# Replacing residues in a minibinder against a TetR family protein

The target was a bacterial regulatory protein of the TetR family from Planctomycetota, or possibly one domain of it: MTIPFPTPTQLDDAPRPGESRKQREIRLREAQILAVARDQILEGGYLGLNMDRIAAQIEYSKGTIYQHFRNKEEILLALVNDALDTRQRMFKVAAAIQAPDRVRLATLGAAAEAFVEHFPYHFKVEQIVRAASIWEKTSPERRELMQSCEKLCMSTVVEVVHHGVATGDLSLPEGVRPEEIVFGLWSIYLGSQIITHSSDTLGEIGIDNPIRSLRTNQHRMLDGYGWRPLSSDYDYSAHMDRVKAEMFRHDQFAT

The starting design was a minibinder of 64 residues: SEQDELDDAAEQLYKRMIRDARREARESDDEEEADDARYLAKFATVILKIYRENVAASRARRAQ

Structure prediction before any mutation:
């Protein structure tokens, strides 16, 4: 059983050697603006993001801030695009694991969980952008970048489903396309994350561990398609826990 | 063998991704950007460890 070699991910977003001093100063100032913006969004969401408060906090003029970002919606899209690039690269890593394709999907699921747990501000910014009609206030370039990153994440997962069909571990029902399975997985994931982050009543209705419920629902859907190995024959949750435990082992802090 | 060549290529992909992410983390002046790159490098390192264990187990099964 052979896993196809994955396509290389997006190249070279490292700082360029030979940057002029002026170019470096501009890039550093943009980083300061974005750092303050992340804090404001975490505290007060879209309404909490304020260009004047950013300028005051980093001790620059309002005009200086506008030289970097035309409006606060451009700041939001810059934050979203950073988040999506990171997630897309994590998905590329996860999909390359040498394992049966359904285990590759579970590894992608672990990447998605780890992303939200480590970057909660990224997830919040993504939800703000998706809920708000801000597209007309932002540049086509930033919008195209966001769409490109989303396509890369989705195409990575779709390719795993296609490969599962090619190897015979999955036989699709007539009229069902791989994209529909991925849409189902995405719908369960996104809905669970939105509800979990927006509701404090889950415990009252007996949902004490929303992540376990999310995993159970996704893997029962995949069992329903007959995708081998079935969850009765492979512990997908244990695989995902192993991935995340290895991440936490490297995160232990000195006391 | 063809499987060995595929395994070598995938390992080189992981090594390249880890190296590039670590360089990005060292060279970035934005702490959030550096944190992103460090986390990516850490995730890729974890997945490479699991990948190597899977390849070793597969080779052991073929040798019996």
């Amino acid at each position: 059983m052979t896993i196809p070699f994955p396509t290389p991910t997006q190249l070279d977003d490292a700082p360029r050697p030979g940057e002029s001093r002026k170019q470096r100063e501009i890039r550093l100032r943009e980083a300061q603006i974005l750092a303050v913006a992340r804090d404001q969004i975490l505290e007060g969401g879209y309404l909490g993001l304020n260009m004047d408060r950013i300028a005051a906090q980093i001790e620059y003029s309002k005009g200086t801030i506008y030289q970097h970002f035309r409006n606060k919606e451009e700041i939001l899209l810059a934050l979203v695009n950073d988040a999506l690039d990171t997630r897309q690269r994590m998905f590329k890593v996860a999909a390359a694991i040498q394992a049966p394709d359904r285990v590759r999907l579970a590894t992608l699921g672990a990447a998605a969980e780890a992303f939200v747990e480590h970057f909660p501000y990224h997830f919040k910014v993504e939800q703000i952008v998706r809920a708000a009609s801000i597209w007309e206030k932002t540049s086509p370039e930033r919008r195209e970048l966001m769409q490109s990153c989303e396509k890369l994440c989705m195409s990575t997962v779709v390719e795993v489903v296609h490969h599962g069909v090619a190897t015979g571990d999955l036989s699709l029902p007539e009229g069902v396309r791989p994209e529909e399975i991925v849409f189902g997985l995405w719908s369960i994931y996104l809905g669970s994350q939105i509800i979990t982050h927006s509701s404090d009543t889950l415990g009252e209705i007996g949902i004490d561990n929303p992540i376990r419920s999310l995993r159970t629902n996704q893997h029962r859907m995949l069992d329903g398609y007959g995708w081998r190995p079935l969850s009765s024959d492979y512990d997908y949750s244990a695989h995902m826990d192993r991935v995340k435990a290895e991440m936490f082992r490297h995160d232990q802090f000195a006391t | 063998s063809e499987q060995d060549e595929l395994d070598d290529a995938a390992e080189q992909l992981y090594k390249r991704m880890i190296r590039d992410a670590r360089r990005e983390a060292r060279e970035s002046d934005d702490e959030e950007e550096a944190d992103d790159a460090r986390y990516l490098a850490k995730f890729a390192t974890v997945i490479l460890k699991i990948y190597r264990e899977n390849v070793a187990a597969s080779r052991a099964r073929r040798a019996q």

The site was mostly helical, with a hydrophobic patch formed by target M90, V93, A94, I97, A111 and M247. The binder's second helix laid Y39, L40, F43 and I47 across this patch, while its first helix contributed Y14 and M17. Charged target residues, including R89, R242 and E246, offered salt bridges.

The structures and binding outcomes described here are all predictions, with no laboratory measurements behind them. Each design made one replacement in the template, meaning the best design up to that point.

1. K49R replaced a lysine in the binder's second helix that lay against target E246, formed a salt bridge with it and sat near the positive target R249. Predicted binding was essentially unchanged, and the starting design remained the template. Arginine kept the salt bridge, which suggests that either positive side chain could do this job.

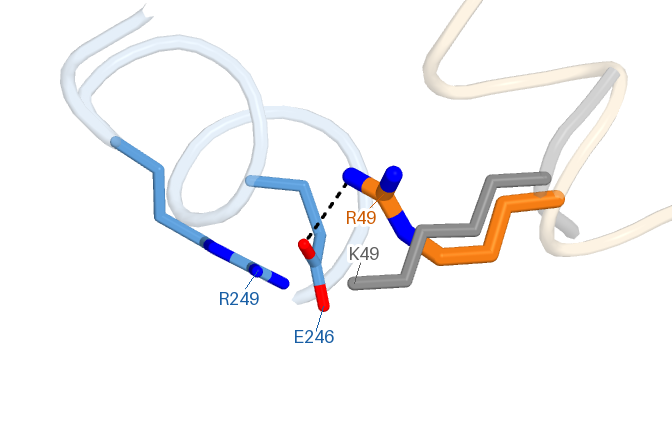
K49R is shown with the old side chain in gray, the new one in orange, and target E246 and R249 in blue. Here and below, any dashes link polar atoms that lie close in one sampled model; a bond that most other predictions lack is treated as absent in the text.

2. A21F put an aromatic ring on the first helix, where alanine had made no lasting contact with the target. The design came out ahead in the prediction and became the template. F21 rested against target V93, and the binder settled into a different position, with its D36 gaining a hydrogen bond to target T86 while some other contacts lapsed. The ring probably covered hydrophobic surface that alanine could not reach.

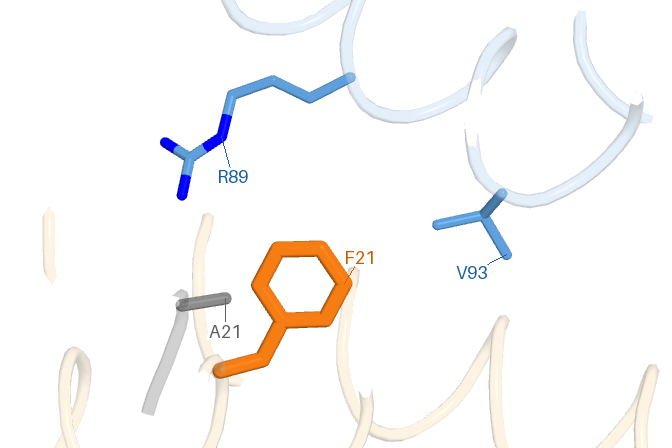
A21F is shown with target R89 and V93.

3. L40E placed a negative charge on the second helix, where leucine had touched target R89 and M90. The replacement was predicted to diminish binding, so leucine stayed. Glutamate formed a salt bridge with R89 but lost M90, and the new charge pair apparently did not repay the loss of hydrophobic contact.

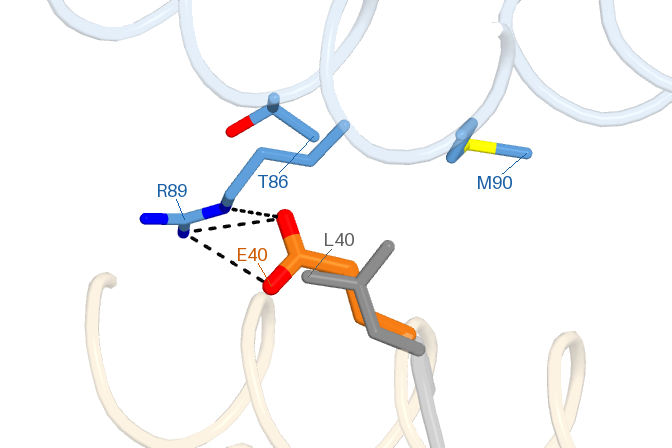
L40E is shown with target T86, R89 and M90.

4. F21N exchanged the ring resting on target V93 for a small polar amide. This design came out far behind in the prediction and was dropped. The binder could not be placed reliably on the target, so its contacts are unknown. Since alanine had allowed a defined complex, the cost may have come from bringing a polar group to a hydrophobic surface as well as from losing the ring.

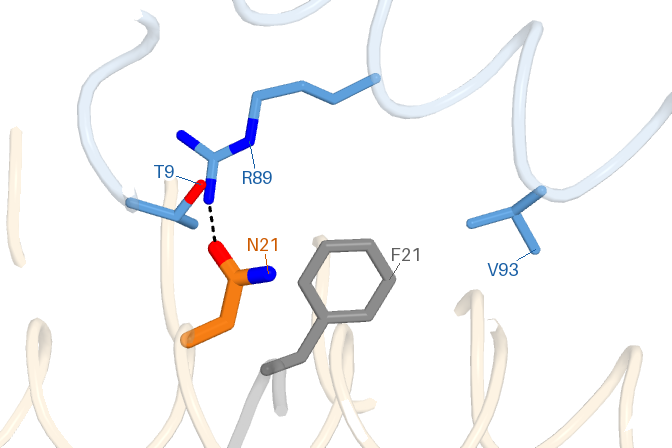
F21N is shown with target T9, R89 and V93.

5. K42R altered a second-helix lysine that touched target M247 and H250 and formed a salt bridge with target D251. The prediction put it level with the template, which kept lysine. Arginine preserved the M247 contact and the salt bridge, so the two side chains seemed largely interchangeable.

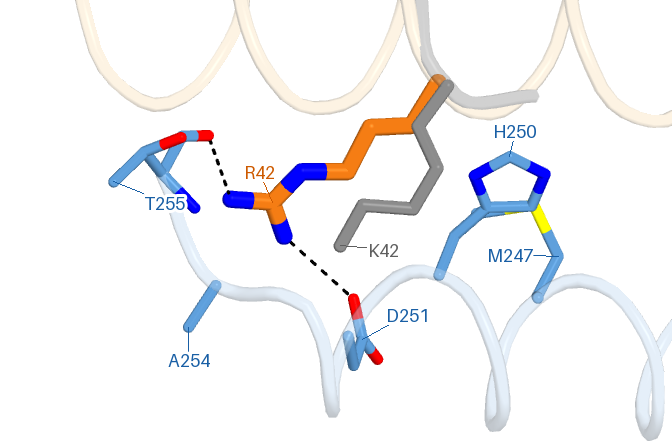
K42R is shown with nearby target residues, including M247, H250 and D251.

6. M17I introduced a branched side chain on the first helix, where methionine had leaned on target V93. It came out behind in the prediction and was not kept. Isoleucine only grazed V93, and binder F21 lost its own contact with that valine, while binder I47 lost target V243. Methionine's longer, more flexible chain probably fitted this space in a way that also let its neighbors settle.

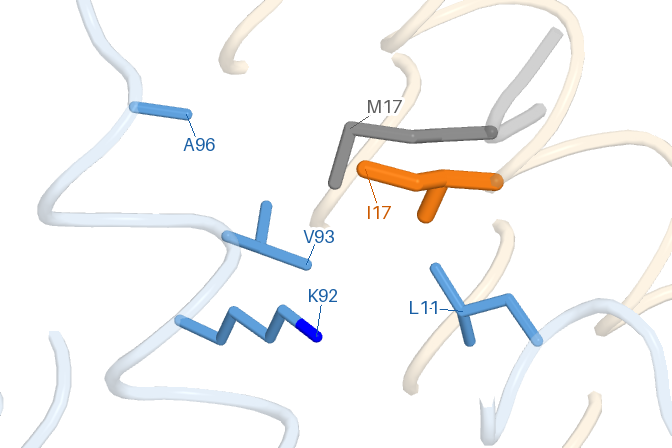
M17I is shown with target L11, K92, V93 and A96.

7. F21H swapped the phenyl ring against target V93 for a smaller, more polar ring. The replacement was predicted to diminish binding sharply, and F21 stayed. No dependable bound arrangement emerged. Taken with the asparagine result, this suggests that the position needed a nonpolar surface and that being aromatic was not enough.

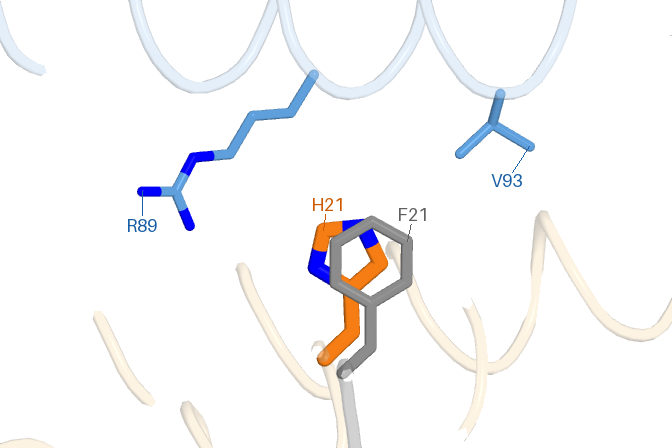
F21H is shown with target R89 and V93.

8. D36T removed a charge from the second helix, where aspartate had hydrogen bonded to target T86 and H122 and touched target F119. It was predicted to boost binding and was carried forward. Threonine made only light contact with target T86, R89 and F119, but the binder moved, gaining a hydrogen bond from its Y14 to the backbone of target Q98 and a salt bridge from its E33 to target R16. A neutral side chain may have been easier to shield from water beside F119, although the repositioning could also have contributed.

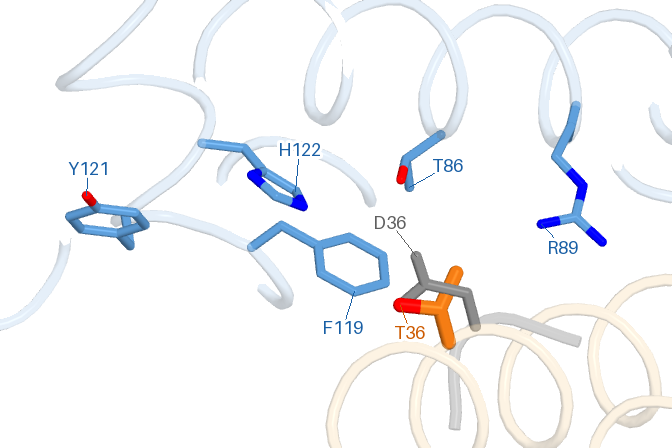
D36T is shown with target T86, R89, F119, Y121 and H122.

9. Y51F took the hydroxyl off a second-helix tyrosine that lay against target Q98. Predicted binding hardly moved, and the template kept tyrosine. The ring still met Q98 despite a change in the binder's placement, so the hydroxyl appeared to add little.

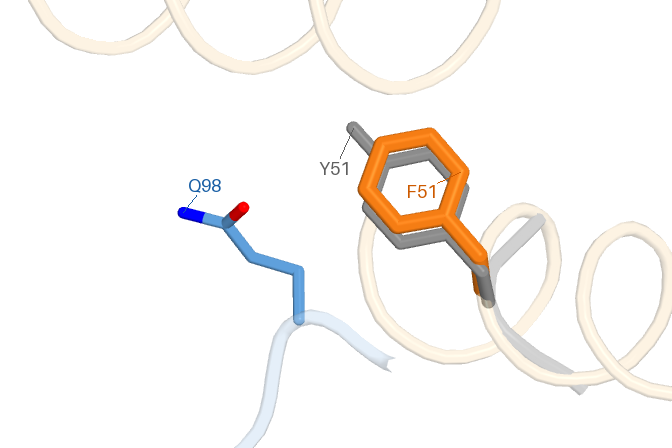
Y51F is shown with target Q98.

10. K49R was tried again, now alongside F21 and T36, with the lysine paired to target E246 and close to target R242 and R249. The design came out about even in the prediction and was not adopted. Arginine held the salt bridge and avoided the nearby positive charges, but any relief from repulsion was apparently too small to matter.

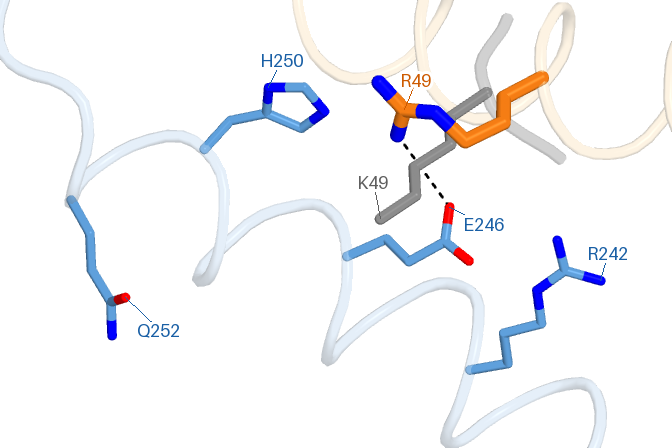
K49R is shown with target R242, E246, H250 and Q252.

11. R23E reversed the charge of a first-helix residue that had no regular partner on the target. Binding was predicted to stay much the same, leaving the template as it was. Glutamate found no partner either, probably because this position lay outside the interface, and the loss of binder I50's contacts with target R242 and V243 carried no evident cost.

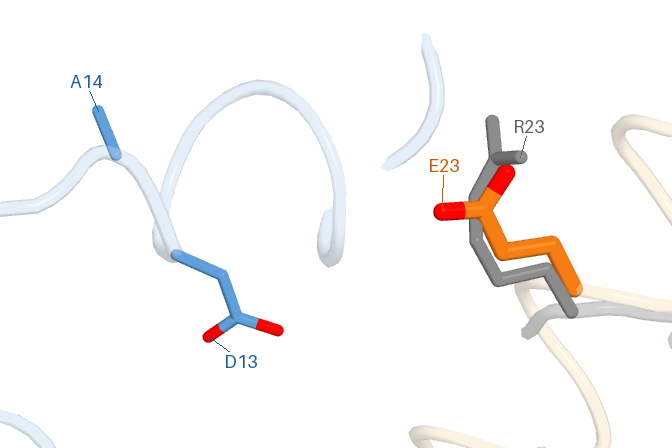
R23E is shown with target D13 and A14.

12. E27N neutralized a glutamate near the end of the first helix that made no sustained target contact. The prediction showed no real difference, so glutamate stayed. Asparagine was also unengaged. A salt bridge from binder E32 to target R38 disappeared, hinting that this pair contributed little.

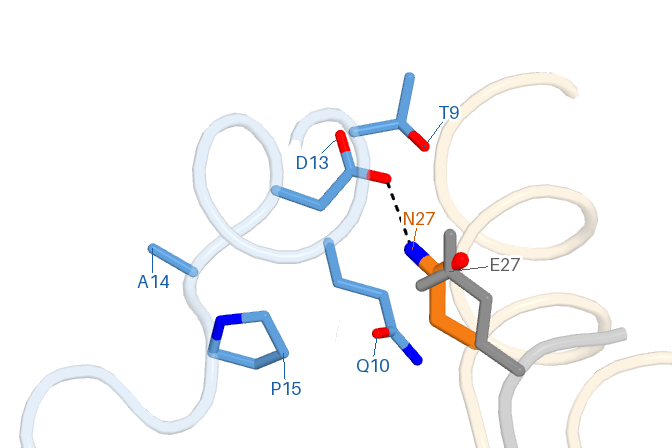
E27N is shown with target T9, Q10, D13, A14 and P15.

13. R22H replaced another first-helix arginine with no consistent hold on the target. It roughly tied with the template in the prediction and was set aside. Histidine likewise stayed free, while binder E32 traded its salt bridge with target R38 for a hydrogen bond to target Y121, seemingly an even exchange.

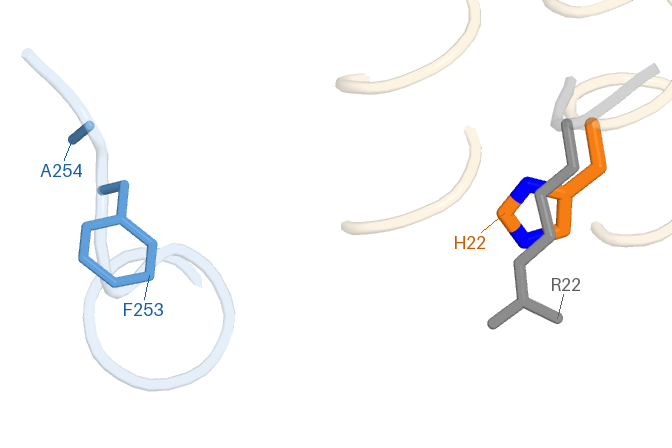
R22H is shown with target F253 and A254.

14. Y51S cut the aromatic side chain lying against target Q98 down to a short one bearing a hydroxyl. The design came out far ahead in the prediction and became the template. Serine touched target I97 and hydrogen bonded to the backbone of Q98. Binder D7 also gained a hydrogen bond to Q98, and binder Y14 exchanged its backbone partners at target A96 and Q98 for V93. Because tyrosine and phenylalanine had fared alike, the likely explanation is that removing the ring let the binder fit closer to this target loop, with a hydroxyl at the proper distance to meet its backbone.

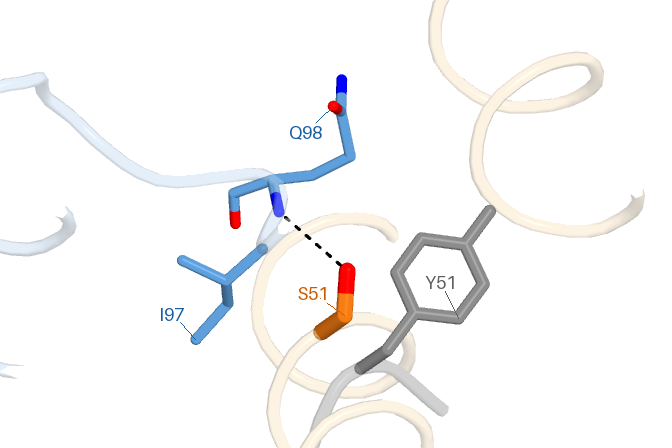
Y51S is shown with target I97 and Q98.

15. D35E lengthened an acidic side chain on the second helix that had no stable target contact in this template. The replacement had little effect on predicted binding and was not retained. Glutamate did not engage the target either, so the extra reach seemed to offer nothing.

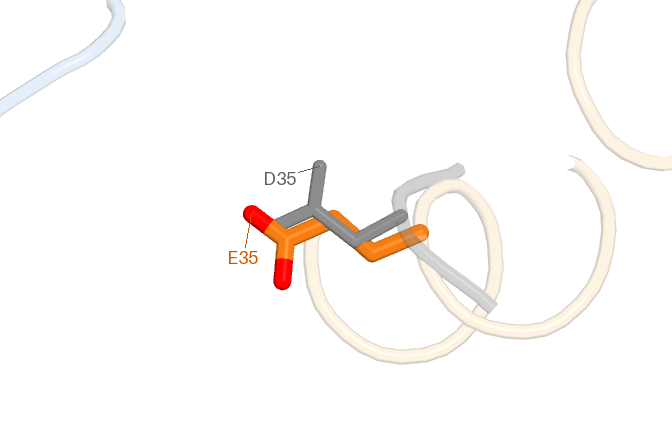
D35E is shown with no target residue close enough to be drawn.

16. K49R returned in the template carrying S51, where lysine still bridged to target E246 near target R242 and R249. Once more the prediction was about level, and lysine stayed. Arginine kept the bridge and remained near R249, consistent with the two residues playing the same electrostatic role.

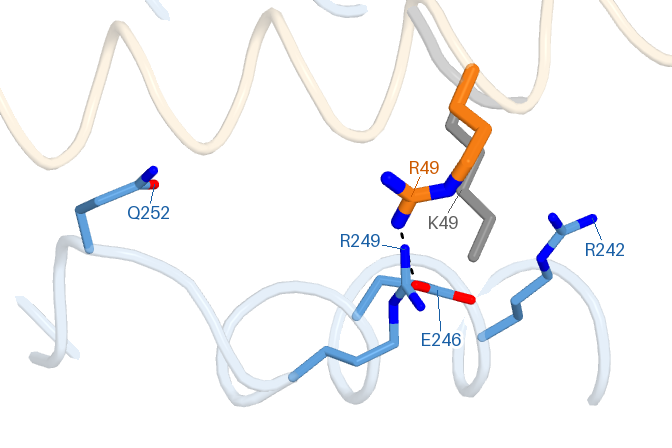
K49R is shown with target R242, E246, R249 and Q252.

17. E53N put a neutral amide in place of the second-helix glutamate that formed a salt bridge with target R242. It was predicted neither to boost nor to diminish binding appreciably, and the template stood. Asparagine lost the bridge, but binder K49 no longer sat close to R242 and binder I47 gained contact with target T107. These changes may have offset one another.

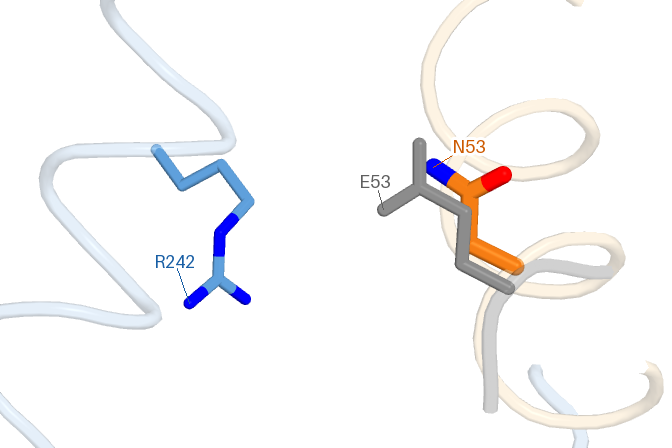
E53N is shown with target R242.

18. E53Y gave up the same salt-bridging glutamate beside target R242 for an aromatic side chain. The design finished on a par with the template in the prediction, so E53 remained. Tyrosine lay against R242 without a charge pair. With asparagine also tolerated, the salt bridge looked dispensable.

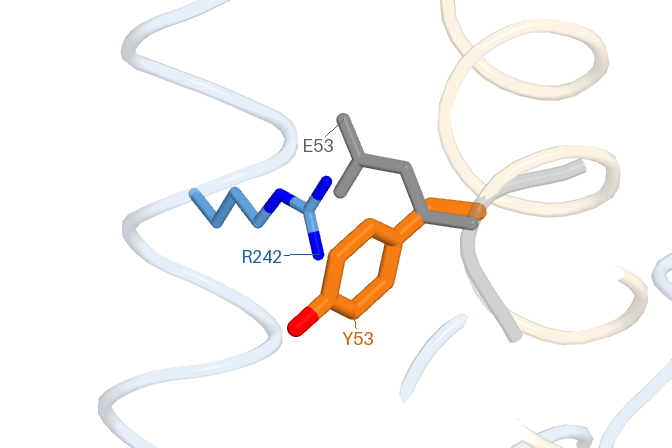
E53Y is shown with target R242.

The best design overall was design 14, which combined A21F, D36T and Y51S. It came out far ahead of the start in the prediction, with a confidently modelled interface.

Its sequence was: SEQDELDDAAEQLYKRMIRDFRREARESDDEEEADTARYLAKFATVILKISRENVAASRARRAQ

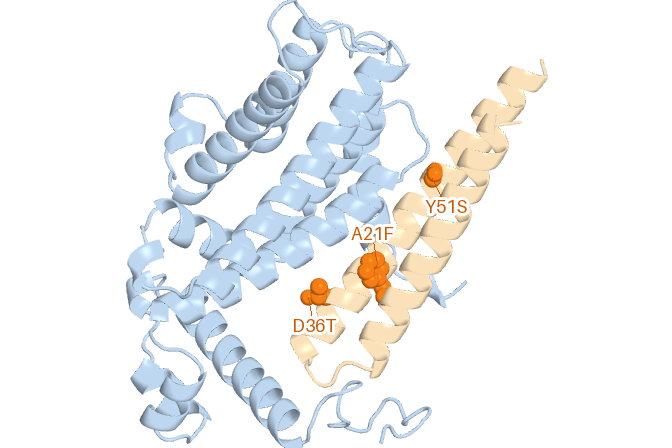
The final complex is shown with the target in pale blue, the binder in pale orange, and the side chains from A21F, D36T and Y51S as orange spheres.

The predictions favored a binder that covered the target's hydrophobic patch with nonpolar side chains. Binder Y39, L40, F43, V46, I47 and I50 formed that surface on the second helix, although only L40 was varied, and Y14, M17 and F21 gathered around target V93 from the first. Phenylalanine was preferred at binder position 21, flexible methionine over isoleucine at 17, and neutral threonine over aspartate at 36. The largest predicted gain came from a small serine at 51, able to hydrogen bond to the backbone of target Q98.

The replacements to avoid were polar residues at binder position 21, a negative charge at 36 or 40, isoleucine at 17 and a bulky ring at 51. Lysine and arginine served about equally at 42 and 49, and the changes tried at 22, 23, 27, 35 and 53 made little difference. Overall, the predictions favored hydrophobic coverage and a close fit to the target's loop over adjustments to the surrounding charges.